Engineer: The target is bacterial desulfoferrodoxin: MAKATFYKCNESGDIIVKLAGGSANPACCGKDMVELKANTTDAATEKHVPVVSVDGDVLTATVGEVEHPMLDEHFINFVYVETESGMLVKQLNPGEAPTASFNLNGEKAVAVYEYCNLHGLWVAEL
The starting design is a 65-residue minibinder: GVRIAGWEVFTVDRAAFLVVNPPSEPPPDAEWRVRRRVDADGRPYLELVATSPERTLRARLPLAR

Co-folded model of the target and the binder:
């Protein structure tokens, strides 16, 4: 499985991930989407890099070492687990804890990403 | 493209994409999983699975012609 590549449509706010295939870039509103580079935003790393634990088949990710806000205007939108054969994702909403748990069903997790609506994409490599 | 419970997977020129934060409200407690698989004829596809407490929805998105 190729590494996940994420894109953002600045007009709609949509976040898109390439799951497979060739070199095509997605378009939004007649414009090319902007590729997101994980861990490149000038913001607090301790609040954004996911803290990941794996116990048996259960992966738990919490954002981050210092708990990230979960407010309507500033929150973690999703947690995305990249595995050797695919991915798993859960959306998070304001007012929830910035944490998600996944059953890997015997798959090997290789990275965990999260997206903050103000501070972009962040990853913990496993 | 394929749409499962508000999530959208689509293809452009043999590349497959997923909208990870769709504008519509996702169902609560839903887990979305995508796995790259190979069918009996050796053709690759994406297996799309949306799991909620009430049901599991499945779909395939072929990757080869």
């Amino acid at each position: 499985m190729a590494k996940a590549t994420f894109y953002k449509c600045n007009e709609s706010g949509d976040i898109i991930v390439k799951l497979a295939g060739g070199s095509a870039n997605p378009a939004c509103c007649g414009k090319d989407m902007v590729e997101l580079k994980a861990n490149t935003t000038d913001a607090a790393t301790e609040k954004h890099v996911p803290v990941v634990s794996v116990d048996g088949d259960v992966l738990t990710a919490t954002v981050g070492e210092v708990e990230h806000p979960m407010l309507d205007e500033h929150f973690i939108n999703f947690v995305y687990v990249e595995t050797e054969s695919g991915m798993l994702v859960k959306q998070l909403n304001p007012g929830e804890a910035p944490t998600a748990s996944f059953n890997l069903n015997g798959e090997k997790a290789v990275a965990v990403y999260e997206y903050c609506n103000l501070h972009g994409l962040w990853v913990a490599e496993l | 493209g394929v749409r499962i419970a508000g999530w959208e997977v689509f293809t452009v020129d043999r590349a497959a994409f997923l909208v990870v934060n769709p504008p519509s409200e996702p169902p609560p407690d839903a887990e979305w999983r995508v796995r790259r698989r190979v069918d009996a004829d050796g053709r690759p596809y994406l297996e799309l699975v949306a799991t909620s407490p009430e049901r599991t929805l499945r779909a395939r998105l072929p990757l080869a012609r």
What does the site look like?

Analyst: It is mostly strands. Binder strand 3 pairs with the target backbone from I15 to A20, and strand 4 with target S85, M87 and V89. Structures and outcomes alike are computed, not measured: each effect comes from comparing predicted interfaces.

Engineer: Do the binder swaps P27R, W32L and R35Y weaken the interaction?

Analyst: No, the predicted interaction tightens greatly, making this the working design. Binder loop residue P27 has no steady contact, whereas arginine lies against target F75 and Q91 and hydrogen-bonds to Q91 and the N77 and L92 backbones. L32 adds contact with target V89, while Y35 gives up a salt bridge to target E107. The new arginine plausibly helps, but this trial isolates no swap.

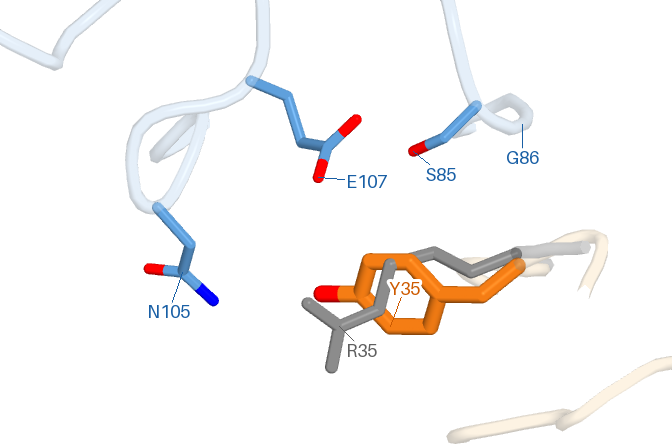
R35Y near target N105 and E107, with the old side chain gray, the new one orange and target residues blue. Only one of the repeated predictions is pictured each time, with dashes for its possible hydrogen bonds; the text goes by what most predictions agree on, which may be fewer bonds.

Engineer: Do V20I and R36P make this a better binder?

Analyst: No, it's predicted to be no different, so neither stays. I20 still meets target V17 and F78. P36 loses the salt bridge to target E82 and backbone pairing with S85; the contacts don't explain why that is tolerated.

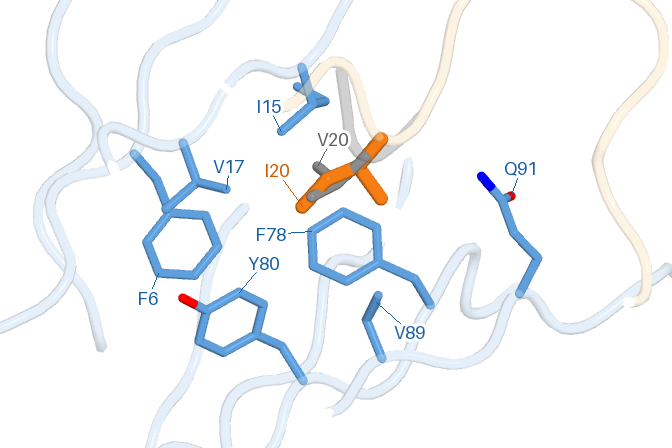
V20I among target I15, V17 and F78.

Engineer: Do R14H, F17W and L18V push affinity up or down?

Analyst: Neither direction, the prediction suggests, and the working design stands. H14 gains a backbone bond to target G22, W17 covers much the same patch as phenylalanine, and the shorter V18 still touches target L19.

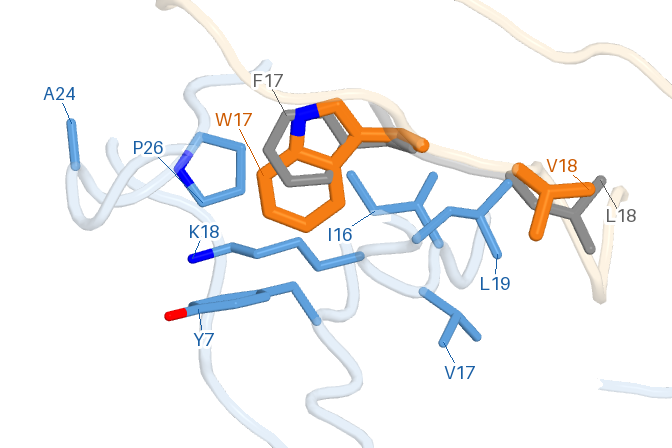
F17W and L18V near target Y7, V17, L19 and P26.

Engineer: Your verdict on F17Y: a help, a hindrance, or neither?

Analyst: Neither, as modelled, so F17 stays. Both rings rest on target Y7, I16, K18 and P26. Tyrosine adds a hydrogen bond to the target's A24 backbone, perhaps merely replacing one with water.

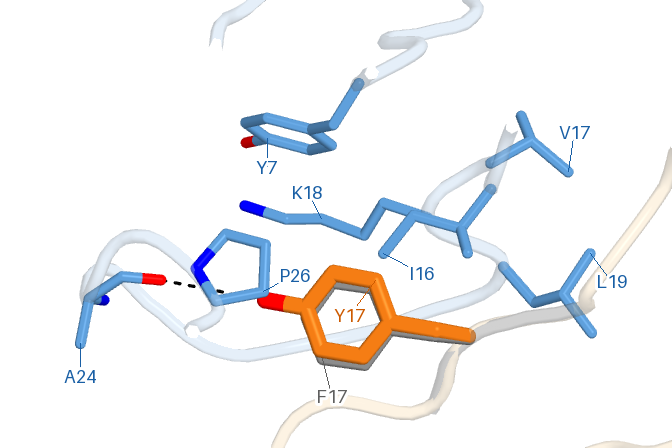
F17Y near target Y7, K18, A24 and P26.

Engineer: Claim: the variant with A15E and A16L beats the working design. Agree or disagree?

Analyst: Disagree; it's predicted to be about equal and isn't kept. On strand 3, E15 gains a salt bridge to target K18, and L16 leans on target A20. Losses elsewhere, including binder F17 against target Y7, may offset these gains.

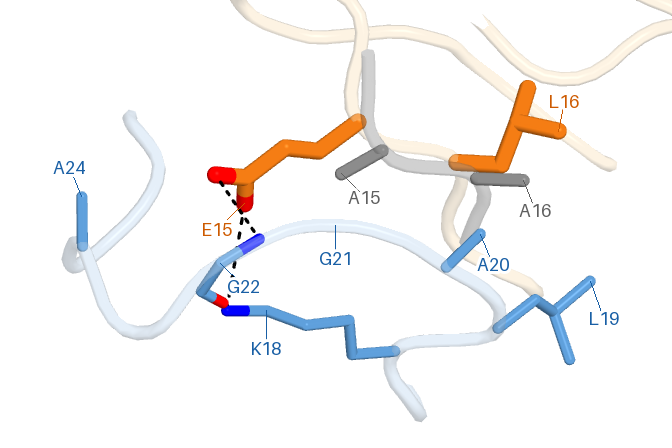
A15E and A16L beside target K18, A20 and G22.

Engineer: Do L18I, R27N and L32S weaken the interaction?

Analyst: Yes, the modelled interaction weakens, so they are dropped. The short N27 only grazes target Q91, losing arginine's hydrogen bonds. S32 keeps its backbone pairing with target V89 but no longer packs there, while I18 touches target L19 and M87. Lost reach at position 27 is a likely contributor.

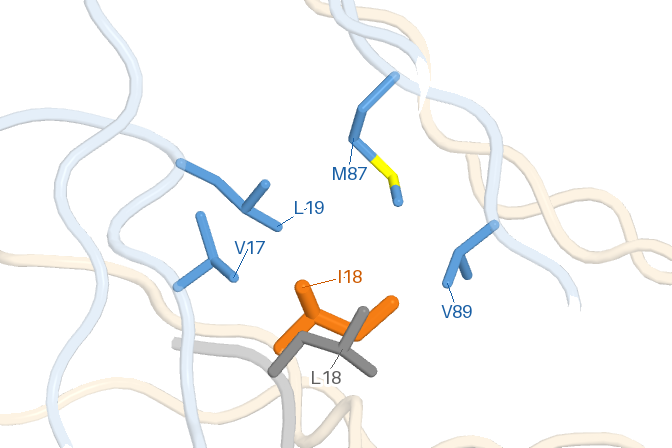
L18I near target V17, L19 and M87.

Engineer: Do V19A, R33V and L46K make a better binder?

Analyst: No, a far worse one by prediction, and none is kept. Beforehand, binder V19, R33 and L46 touch target I16, L88 and L19, respectively. The variant cannot be placed reliably, so its contacts are unknown. Trimming side chains and putting a charge against leucine could both disrupt packing.

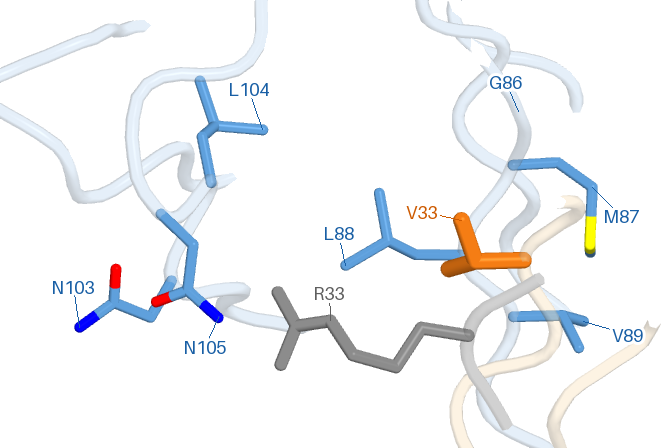
R33V, laid onto the working design's pose, near target L88 and N103.

Engineer: I'd welcome your opinion on whether P28T pushes affinity up or down.

Analyst: Up, in the prediction, and T28 joins the working design. Proline simply rests against target Q91, whereas threonine hydrogen-bonds to it through the binder loop's backbone. This lone swap earns the credit, possibly because it frees the backbone and supplies the amide hydrogen proline lacks.

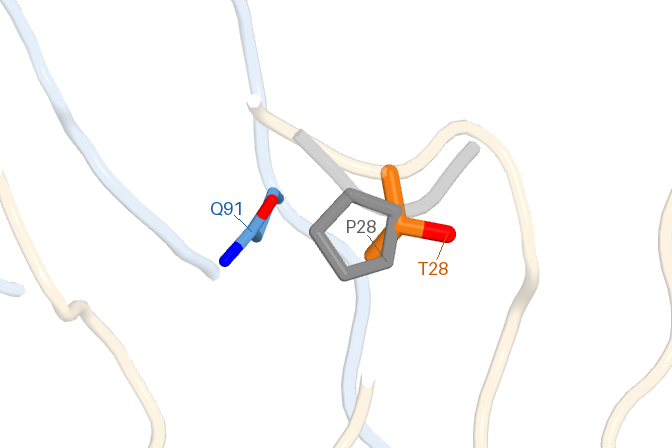
P28T beside target Q91.

Engineer: Are V9R, R27Y and L32I a help, a hindrance, or neither?

Analyst: A large predicted hindrance, so they are discarded. R9 loses valine's contact with target L19. Y27 only brushes target Q91, giving up hydrogen bonds to N77, L92 and N93. I32 adds packing against target V89, apparently too little to compensate.

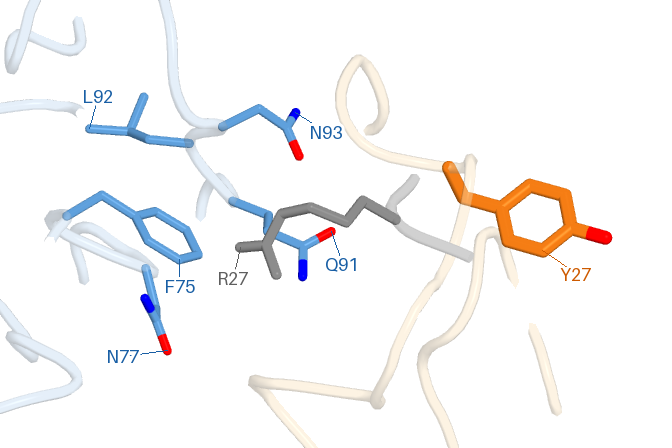
R27Y near target F75, N77, Q91, L92 and N93.

Engineer: Claim: W7I, V12L and T28P improve on the working design. Agree?

Analyst: Disagree; the variant is expected to bind far worse and is set aside. On strand 2, I7 loses tryptophan's hold on target V89 and Q91, while L12 still meets target A24. P28 removes the backbone bond to target Q91. Both losses around that glutamine probably matter.

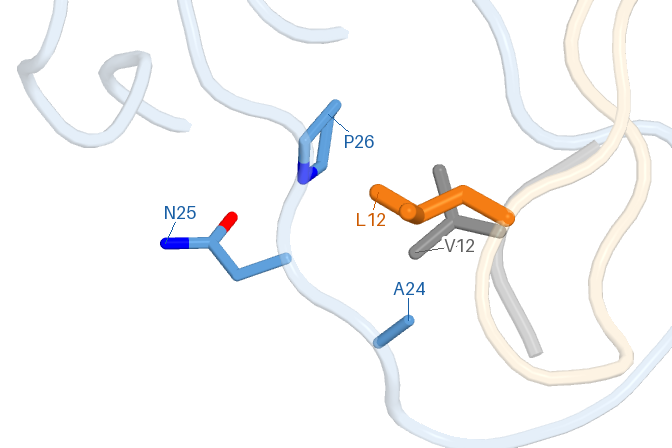
V12L near target A24, N25 and P26.

Engineer: Do A16V, F17Y and P23L weaken the interaction?

Analyst: No, the computed interaction is essentially unaffected, and nothing carries forward. V16 keeps its backbone pairing and adds packing against target L19. Y17 bonds to target A24, and L23's backbone to target D14. Binder R36 loses its salt bridge to target E82, so the changes may cancel.

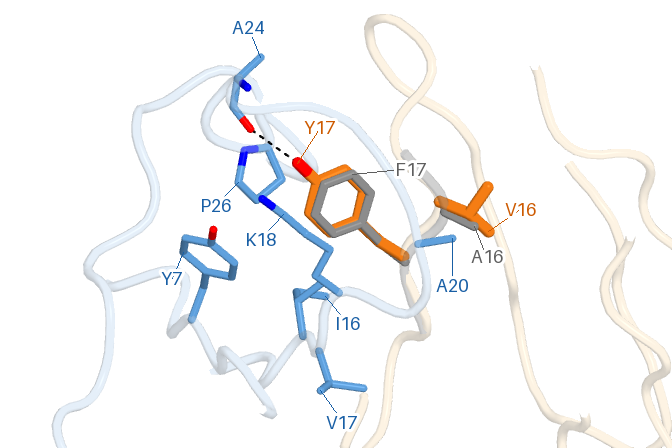
F17Y and A16V near target I16, K18, A20 and A24.

Engineer: With T28 in place, does F17Y alone make a better binder?

Analyst: No, again it's predicted to be no different, and F17 remains. Tyrosine keeps target Y7, I16 and K18 but loses N25 and P26. An aromatic ring seems sufficient here, with or without a hydroxyl.

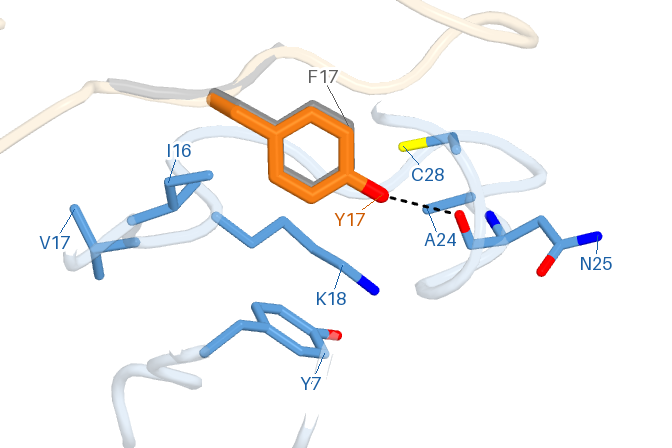
F17Y near target Y7, I16, K18 and N25.

Engineer: Do F10M, V20K and Y35E move affinity up or down?

Analyst: Down, as modelled, so the working design holds. M10 loses the ring's contacts with target I16 and P26. K20 keeps its backbone pairing but brings a charge toward hydrophobic target I15 and F78. E35 sits near target E107, where like charges should repel. Any of these could contribute.

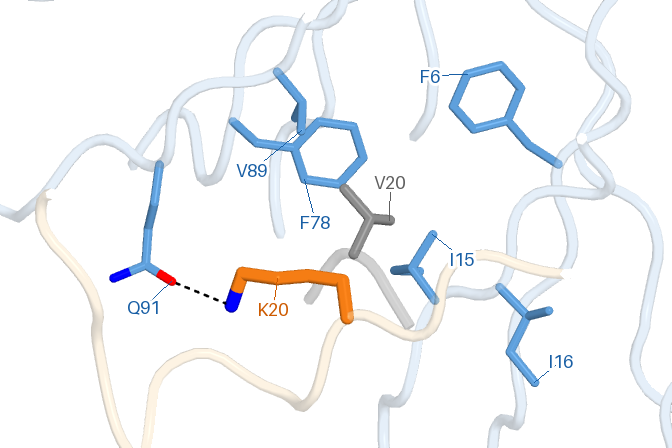
V20K among target I15, F78 and Q91.

Engineer: Could you give me your verdict on V20F?

Analyst: Neither help nor hindrance in the prediction, so V20 stays. The ring adds contact with target V17 and V89, but the backbone bond to Q91 goes, and binder N21 loses its bonds to target I15 and N77. Extra packing may come at the expense of hydrogen bonding.

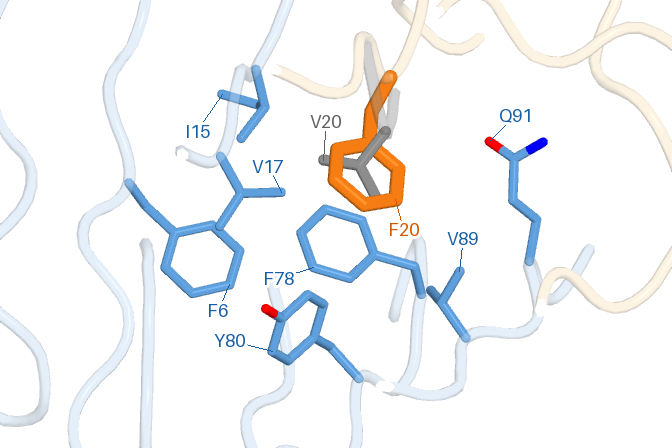
V20F among target I15, V17, F78 and V89.

Engineer: Claim: the V34I variant is a better binder. Agree or disagree?

Analyst: Disagree; computed binding is about equal, and V34 stays. Both branched side chains meet target L19 and M87 with strand 4's pairing intact, and the extra carbon finds no new partner.

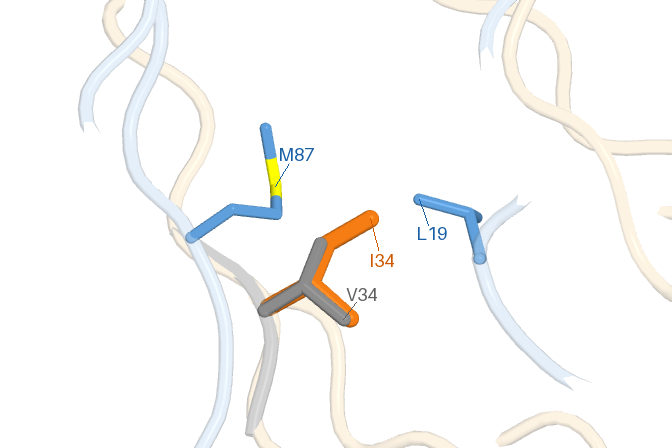
V34I beside target L19 and M87.

Engineer: Do P22A and Y35R weaken the interaction?

Analyst: No, the predicted interaction tightens, and both enter the working design. R35, the starting residue, restores the salt bridge to target E107. Loop residue A22, like proline, hardly reaches target D14, though binder V20 gains contact with target F6 and V17. Charge pairing is a plausible cause, but a more flexible loop may contribute.

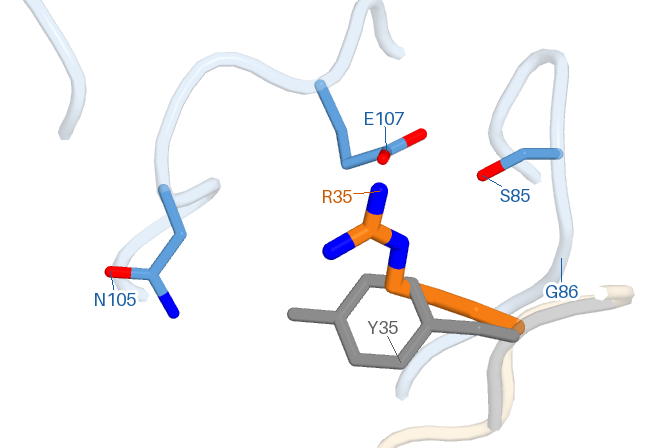
Y35R near target G86, N105 and E107.

Engineer: Do V20R and A22V make this a better binder?

Analyst: No, a far worse one, as modelled, so neither is kept. R20 retains its backbone bond to target I15 and touches N77 and F78, but loses valine's packing against F6, I15, I16, V17 and Y80. V22 remains peripheral. As with lysine, a long charged side chain probably suits this hydrophobic patch poorly, though neither swap appears alone.

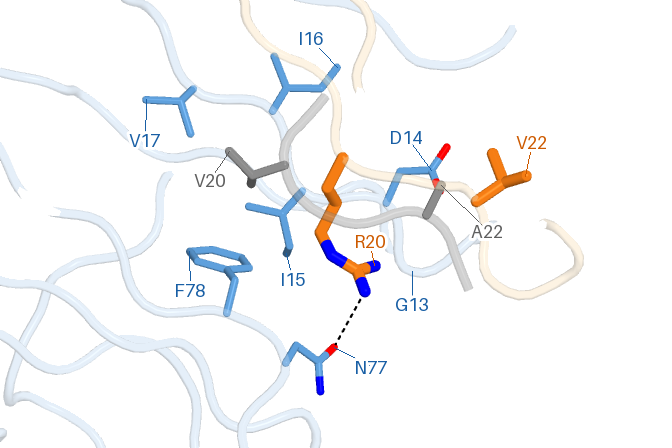
V20R and A22V near target D14, I15, N77 and F78.

Engineer: Which design ranks highest overall?

Analyst: The one differing from the start by P22A, P27R, P28T and W32L. It is predicted to bind far better, with a confidently modelled interface: GVRIAGWEVFTVDRAAFLVVNAPSEPRTDAELRVRRRVDADGRPYLELVATSPERTLRARLPLAR

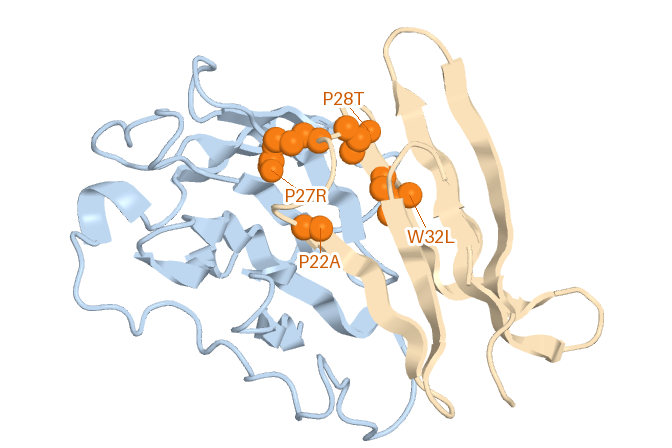
The final complex, with the target pale blue, the binder pale orange and side chains that differ from the start as orange spheres.

Engineer: So what does this target want from a binder?

Analyst: The predictions favor backbone pairing through binder positions 16, 18, 20 and 21 on one strand and 32, 34 and 36 on another. Hydrophobic side chains back this up: 9, 18, 34 and 46 against target L19, and 20 against target I15 and F78, where valine suffices. Aromatics suit binder positions 7, 10 and 17, with 17 tolerating different rings.

Among polar contacts, they favor arginine at 27 reaching the backbone of target N77 and L92, threonine at 28 with its backbone bonded to target Q91, and arginine at 35 facing target E107. They argue against charge at 20 or 46, an acid at 35, proline at 28, and giving up binder W7 or R27. Apart from position 28, those warnings are inferred from swaps made in combination.